# Substitutions in a nanobody against an archaeal ATP-cone protein

Our target is an ATP-cone domain-containing protein from Archaea.

Target sequence: MVLIVKRKGHKEKFDEKKAYASCYYAARNCHYSEQKSEKIASAALSKLKSWLKGKNEIDSAELFQFIAKQLKQIDKDAGFMYETHRDIN

Starting nanobody, numbered sequentially along the chain: QVQLVESGGGLVQPGGSLRLSCAASRSISDFLLTGWYRQAPGKERESVASHPYGMPPRYADSVKGRFTISRDNAKNTVYLQMNSLKPEDTAVYYCTTKERGRYGLSWGQGTQVTVSS

Structure prediction before any mutation:
């Protein structure tokens, strides 16, 4: 079980569904098909889960930066969408 | 396959309020998105509110400040609180969900809202 340390110092459990949805909608906001968006999100989630192995806690900022990095490697536009549109939505 | 059943529609005077409910046949915490659409006579369906999992809800400009989407995970129910209703809000309202691994939205059968003097 991995805990996410939030900005105010409280902790919450890593939510795999939230991570997936965030990646999925970043891809959908690039106007990608549902199929491509699910492929991108699944690939990012797989990388994320591997990175989390052996970790007990991570900062929410660290989680965000890792997801953005993996998305950029998988699909540049989806990664930029994830990184730049979080605050607007 | 999820089944969605809307309720809470009816006839209301301008300025009034209604609360729509949408009961889901399985856990709403498993959906990538829950939302509401509406279709007035002779018009295309339009998104009213959408709530992607883990992100803030989004609203059509025409309903911002008047409508609020919410949910109760224990009751497997999505809500649309509609305040300050106007005649132009008259429509059939549809609950929608996006399920991981299924293409397109799942739709309920709709509930009629009529705003009239």
């Amino acid at each position: 079980m991995v805990l996410i340390v939030k900005r105010k110092g409280h902790k919450e459990k890593f939510d795999e569904k939230k991570a997936y949805a965030s990646c999925y909608y970043a891809a959908r906001n690039c106007h990608y098909s549902e199929q491509k968006s699910e492929k991108i999100a699944s690939a990012a989630l797989s990388k994320l889960k591997s990175w989390l192995k052996g970790k007990n806690e991570i900062d929410s900022a660290e989680l965000f930066q890792f997801i953005a990095k993996q998305l950029k490697q998988i699909d540049k536009d989806a990664g930029f969408m994830y990184e730049t549109h979080r605050d607007i939505n | 396959q999820v089944q969605l059943v809307e309720s809470g529609g009816g006839l209301v005077q301008p300025g009034g309020s209604l609360r729509l409910s949408c009961a889901a046949s399985r856990s709403i915490s498993d959906f990538l998105l829950t939302g509401w659409y509406r279709q007035a006579p002779g018009k295309e369906r339009e998104s009213v509110a959408s709530h992607p999992y883990g992100m803030p809800p989004r609203y059509a400009d025409s309903v911002k400040g008047r409508f609020t989407i919410s949910r109760d995970n224990a009751k497997n129910t999505v809500y649309l609180q509609m305040n300050s209703l106007k005649p132009e809000d008259t429509a059939v309202y549809y609950c929608t969900t996006k399920e991981r691994g299924r293409y397109g939205l799942s739709w309920g059968q709709g509930t009629q809202v009529t705003v009239s003097s």

None of these binders has been made or tested, so every structure and outcome is computed rather than measured.

## Tyrosine 53 to lysine

We begin in the binder's CDR2, where Tyr53 hydrogen-bonds to the target's Asp15 and lies against Lys17 and Lys18. Introducing lysine here sharply decreases predicted affinity. No reliable binding pose emerges, perhaps because we have traded a ring for a positive charge beside the target's lysines.

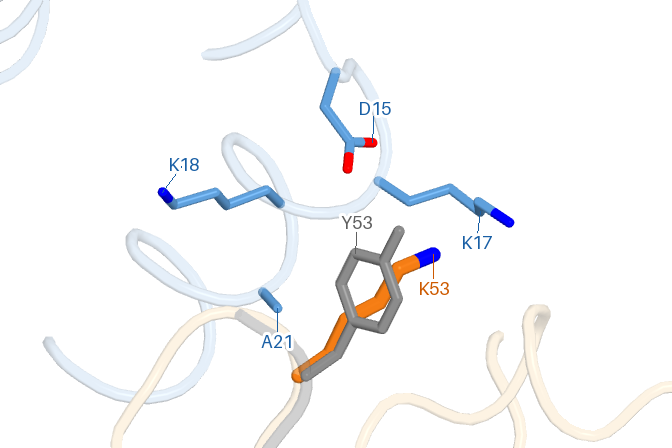
Tyrosine 53 to lysine on the earlier pose near Asp15, Lys17 and Lys18, with the old side chain gray, the new orange and target residues blue. The close-ups each come from a single predicted structure, whose polar contacts are dashed; only those that persist from model to model count as bonds in the text.

## Arginine 100 to serine

In CDR3, Arg100 rests against the target's Tyr20. In the serine variant, predicted recognition is about equal to that of the running best. The pose changes, with Ser100 hydrogen-bonding to the target's Glu16 and Lys49, which may offset the lost packing. We keep arginine.

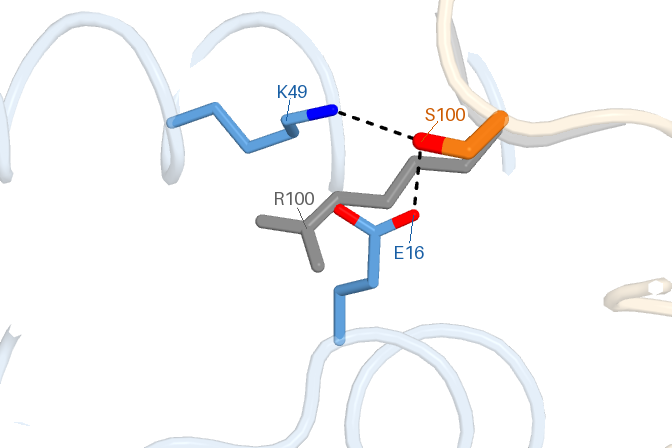
Arginine 100 to serine near Glu16 and Lys49, with the old binder laid onto the new pose.

## Serine 29 to arginine

Ser29, in CDR1, makes a backbone hydrogen bond to the target's Lys17. Relative to the running best, the arginine candidate is predicted to bind worse. Arg29 only grazes Lys17, and like charges may be keeping them apart.

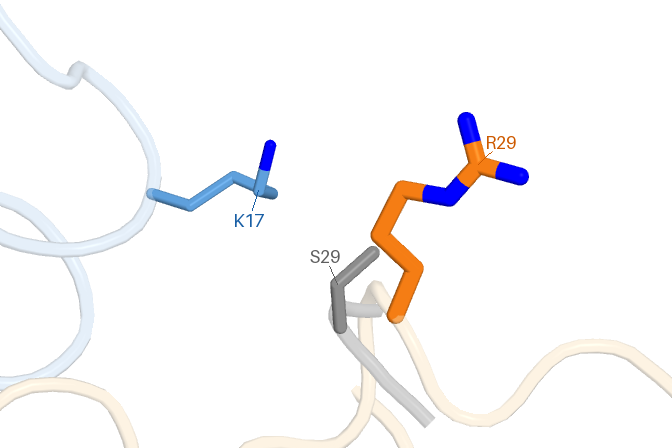
Serine 29 to arginine beside Lys17.

## Arginine 58 to tyrosine

Arg58, in CDR2, just brushes the target's Asn89. Introducing tyrosine greatly lowers predicted affinity. The model finds no convincing pose, which so faint a contact does not explain.

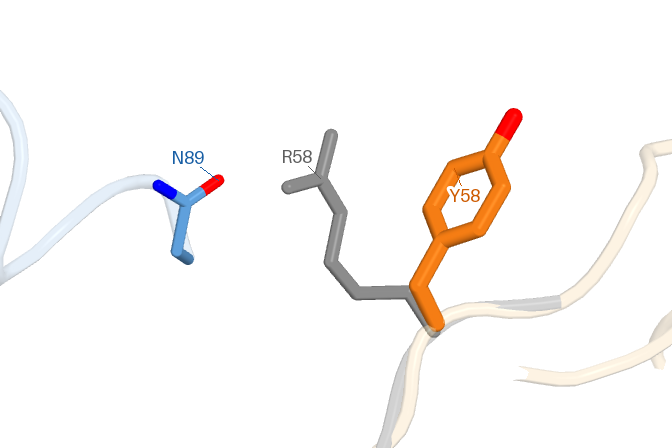
Arginine 58 to tyrosine near Asn89, on the earlier pose.

## Proline 52 to alanine

Pro52, also in CDR2, sits against the target's Tyr25. In the alanine variant, predicted recognition is far poorer than in the running best. Its placement becomes uncertain; proline probably both stiffens the loop and gives the aromatic ring a surface to lean on.

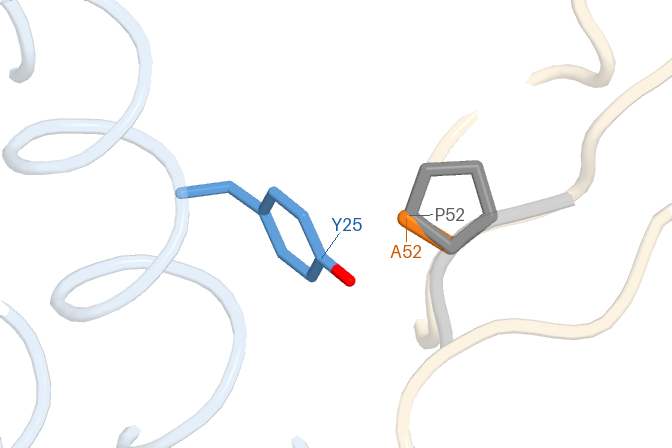
Proline 52 to alanine beside Tyr25, on the earlier pose.

## Arginine 58 to leucine

Now leucine replaces Arg58, with its light touch on the target's Asn89. Relative to the running best, this candidate is expected to bind much worse. Again there is no dependable pose, and the contacts offer no explanation.

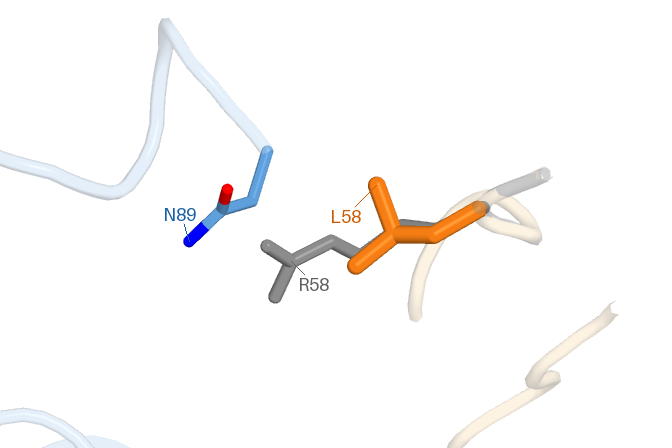
Arginine 58 to leucine near Asn89, on the earlier pose.

## Tyrosine 53 to asparagine

We return to Tyr53, which spans the target's Asp15, Lys17 and Lys18. Introducing asparagine cuts predicted affinity steeply, and no clear pose is found. Asparagine is neutral, so charge cannot be the whole story here; the ring's surface and reach probably matter.

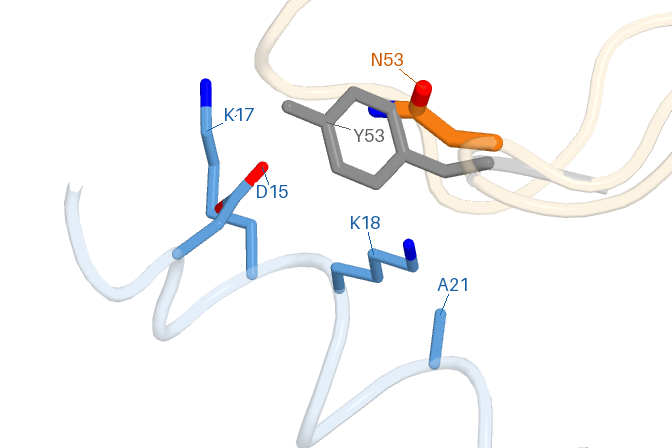
Tyrosine 53 to asparagine near Asp15, Lys17 and Lys18, on the earlier pose.

## Leucine 33 to asparagine

Leu33, in CDR1, makes nonpolar contact with the target's Tyr25. In the asparagine variant, predicted recognition improves over the running best. Asn33 still lies against Tyr25 and now hydrogen-bonds to it, plausibly satisfying the tyrosine's polar side as well as its ring. This becomes our running best.

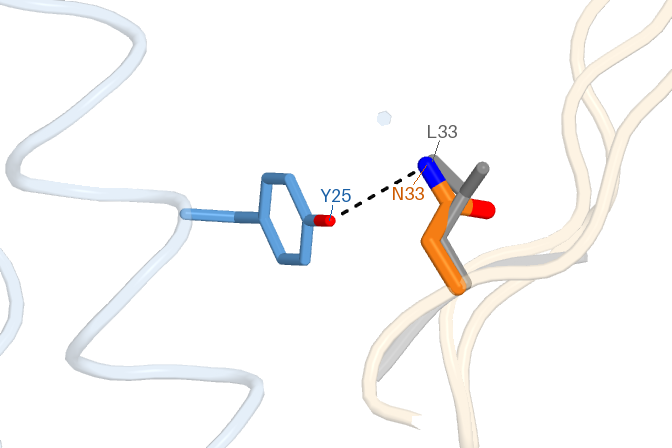
Leucine 33 to asparagine beside Tyr25.

## Tyrosine 53 to threonine

With Asn33 in place, threonine replaces Tyr53 opposite the target's Asp15, Lys17 and Lys18. Relative to the running best, predicted binding is far weaker. The pose is unresolved. Threonine offers a hydroxyl too, but presumably on too short a side chain.

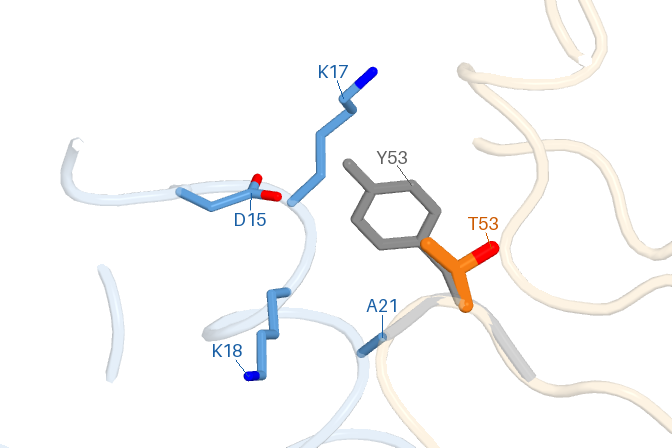
Tyrosine 53 to threonine near Asp15, Lys17 and Lys18, on the earlier pose.

## Arginine 58 to glycine

In the running best, Arg58 grazes the target's Asn29. Introducing glycine leaves predicted affinity essentially unchanged, and we keep arginine. Gly58 has no lasting target contact, so the side chain seems dispensable here. Tyrosine and leucine may have added unwelcome hydrophobic bulk, though they were tried before Asn33 arrived.

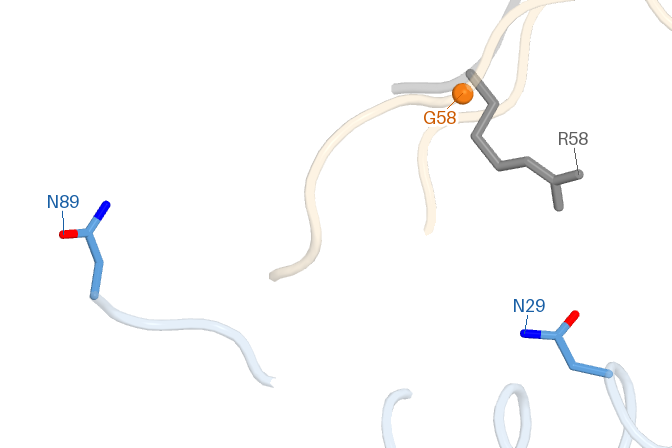
Arginine 58 to glycine near Asn29 and Asn89.

## Arginine 100 to threonine

Next, threonine replaces Arg100 against the target's Tyr20. In this variant, predicted recognition is much poorer than in the running best. Thr100 still meets Tyr20, so the contacts don't explain the drop. It may cover the ring less well, without finding serine's alternative pose.

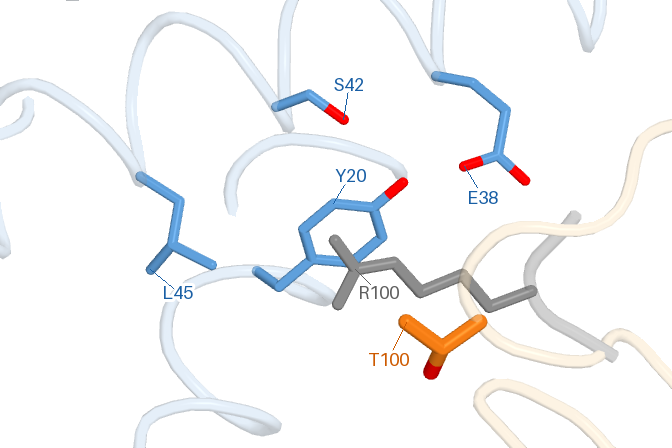
Arginine 100 to threonine near Tyr20, Glu38 and Leu45.

## Leucine 32 to tryptophan

Leu32, in CDR1, nestles among the target's helical residues Tyr20, Ala21 and Tyr24. Relative to the running best, the tryptophan candidate is predicted to bind far worse. It has no trustworthy pose, probably because the indole is too large for this space.

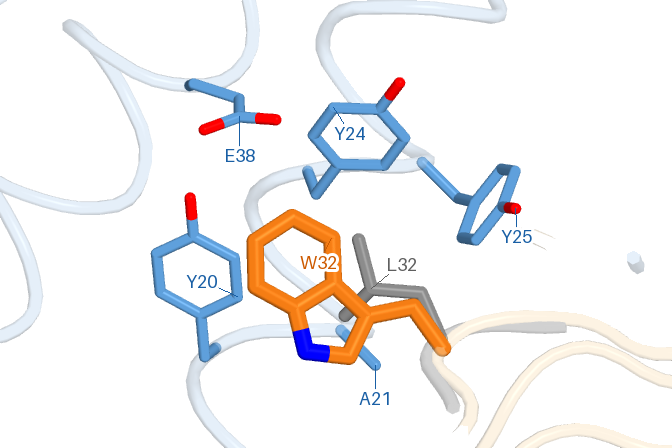
Leucine 32 to tryptophan near Tyr20, Ala21 and Tyr24, on the earlier pose.

## Tyrosine 53 to glutamine

Here glutamine takes Tyr53's place against the target's Asp15, Lys17 and Lys18. Introducing it greatly decreases predicted affinity, with no settled pose. A longer amide apparently cannot stand in for a flat ring either.

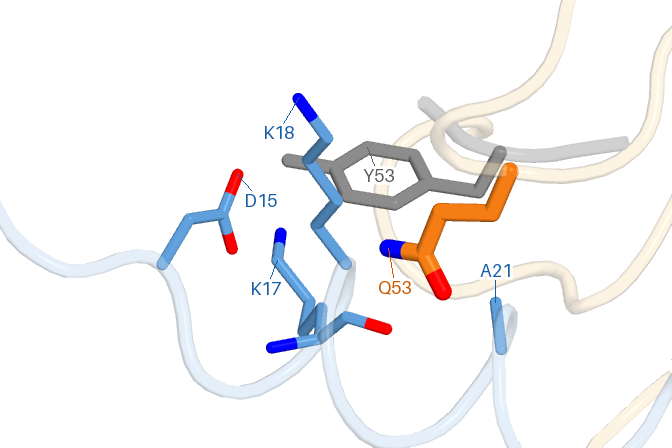
Tyrosine 53 to glutamine near Asp15, Lys17 and Lys18, on the earlier pose.

## Lysine 98 to asparagine

Lys98, in CDR3, forms a salt bridge with the target's Glu34. In the asparagine variant, predicted recognition is poorer than in the running best. Asn98 hydrogen-bonds to the target's Tyr25, while the binder's Asn33 loses its own bond to that residue. The binder's Tyr103 gains contact with Glu38, but this seemingly cannot repay the lost charge pair.

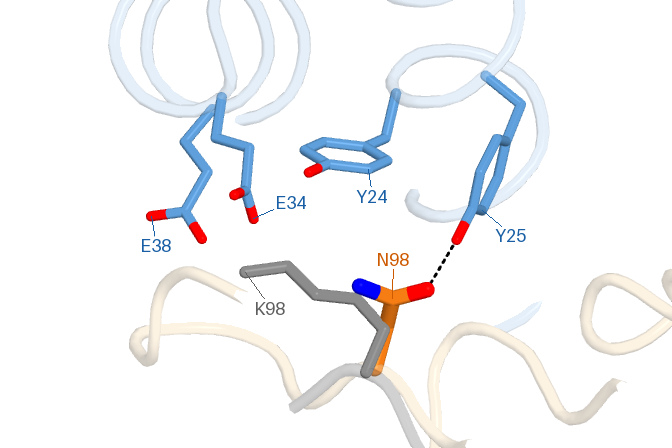
Lysine 98 to asparagine near Tyr25, Glu34 and Glu38.

## Glycine 104 to valine

Gly104, in CDR3, makes a backbone hydrogen bond to the target's Glu34. Relative to the running best, the valine candidate is predicted to bind better, and we carry it forward.

Notice that Val104 makes no persistent target contact, and the binder's Ser29 also loses its backbone bond to Lys17. The gains lie elsewhere: Asp30 leans against the target's Lys17, Leu32 makes a backbone hydrogen bond to Tyr25, and Lys98 lies against Tyr24. Valine may restrict the loop and so reseat the binder.

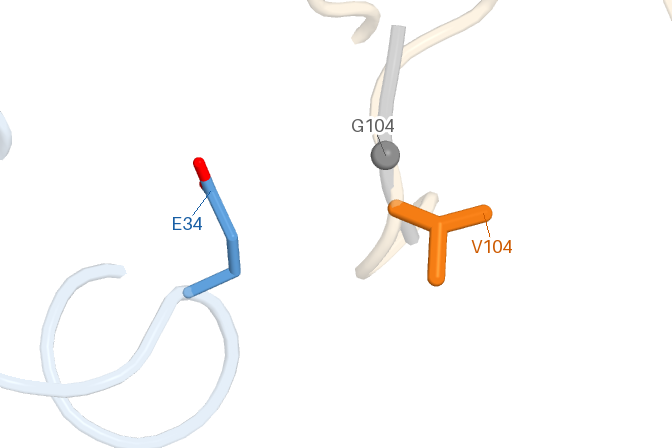
Glycine 104 to valine near Glu34.

## Serine 50 to asparagine

Ser50, in CDR2, has no consistent contact with the target. Introducing asparagine leaves predicted affinity about where it was. Asn50 doesn't engage the target either, which likely explains the indifference, and serine stays.

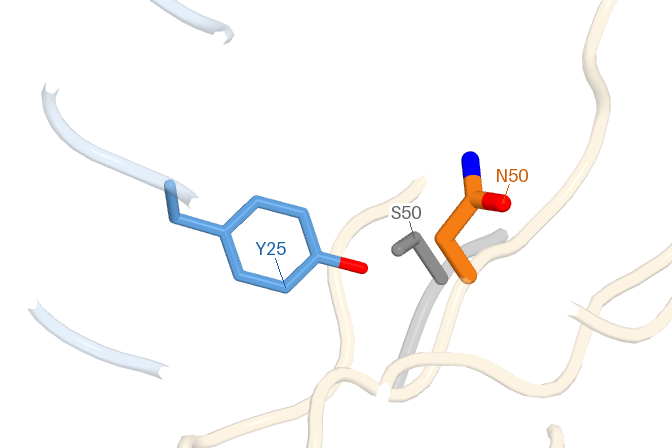
Serine 50 to asparagine near Tyr25.

## Glycine 54 to arginine

Gly54, in CDR2, only skims the target's Lys18. In the arginine variant, predicted recognition falls far below that of the running best. No credible pose appears. Crowding, repulsion from Lys18 or a loop shape that needs glycine could each be responsible.

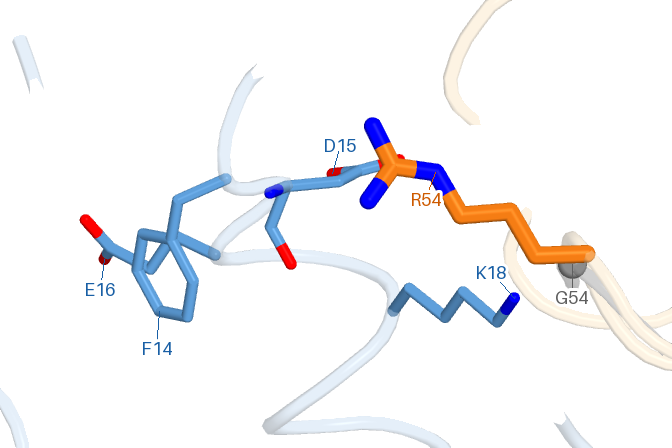
Glycine 54 to arginine near Asp15, Glu16 and Lys18, on the earlier pose.

## Arginine 100 to lysine

Lysine preserves the charge of Arg100, which lies against the target's Tyr20. Relative to the running best, this candidate is expected to bind much worse. Lys100 still touches Tyr20, so the contacts leave the cause open. In this pose, arginine's flat guanidinium group may suit the ring better than lysine or threonine does.

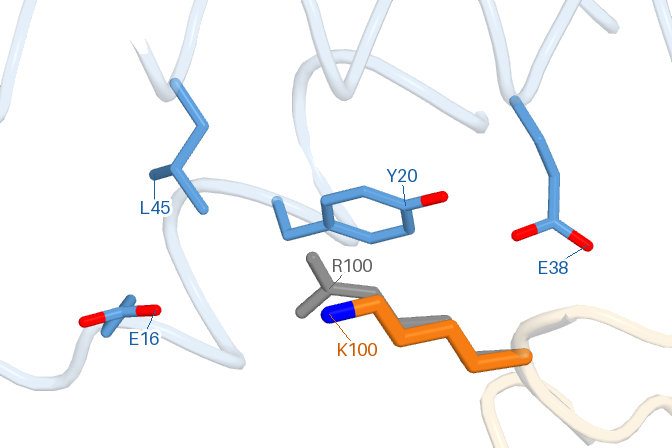
Arginine 100 to lysine near Glu16, Tyr20 and Glu38.

## The resulting design and what this target wants

Our best design carries leucine 33 to asparagine and glycine 104 to valine. It is predicted to bind far better than the starting nanobody, with a confidently modelled interface.

Final sequence: QVQLVESGGGLVQPGGSLRLSCAASRSISDFLNTGWYRQAPGKERESVASHPYGMPPRYADSVKGRFTISRDNAKNTVYLQMNSLKPEDTAVYYCTTKERGRYVLSWGQGTQVTVSS

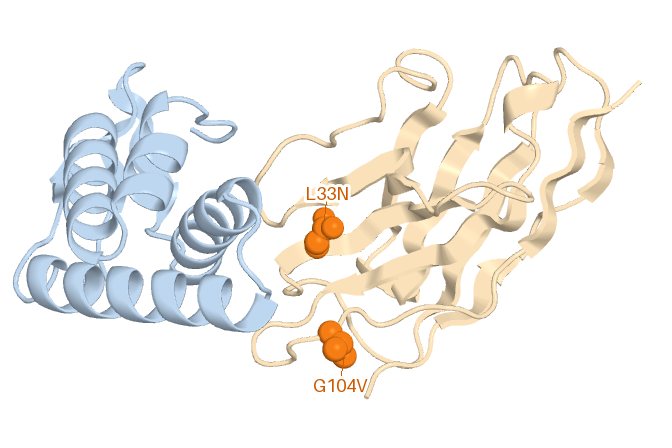
The final complex, with the target pale blue, the binder pale orange and side chains that differ from the start as orange spheres.

So what do the predictions favor? Along the target's helix from Tyr20 to Tyr25, they favor a close fit: leucine over tryptophan at binder position 32, hydrogen-bonding asparagine at 33, rigid proline at 52 and arginine at 100. Serine holds level at 100, but in another pose. Against the target's Asp15, Lys17 and Lys18, they favor the ring and hydroxyl of Tyr53.

Opposite the target's Glu34 and Glu38, they favor a positive charge at binder position 98, and valine over glycine at 104, apparently through an indirect effect. The binder's Asp30, Met55, Gly101 and Tyr103 also contact the target, but were never varied.

The predictions argue against new positive charges at 29, 53 and 54, near the target's lysines, and against threonine or lysine at 100. They also disfavor tyrosine or leucine at 58, at least in the starting design, so even a position that hardly meets the target deserves care.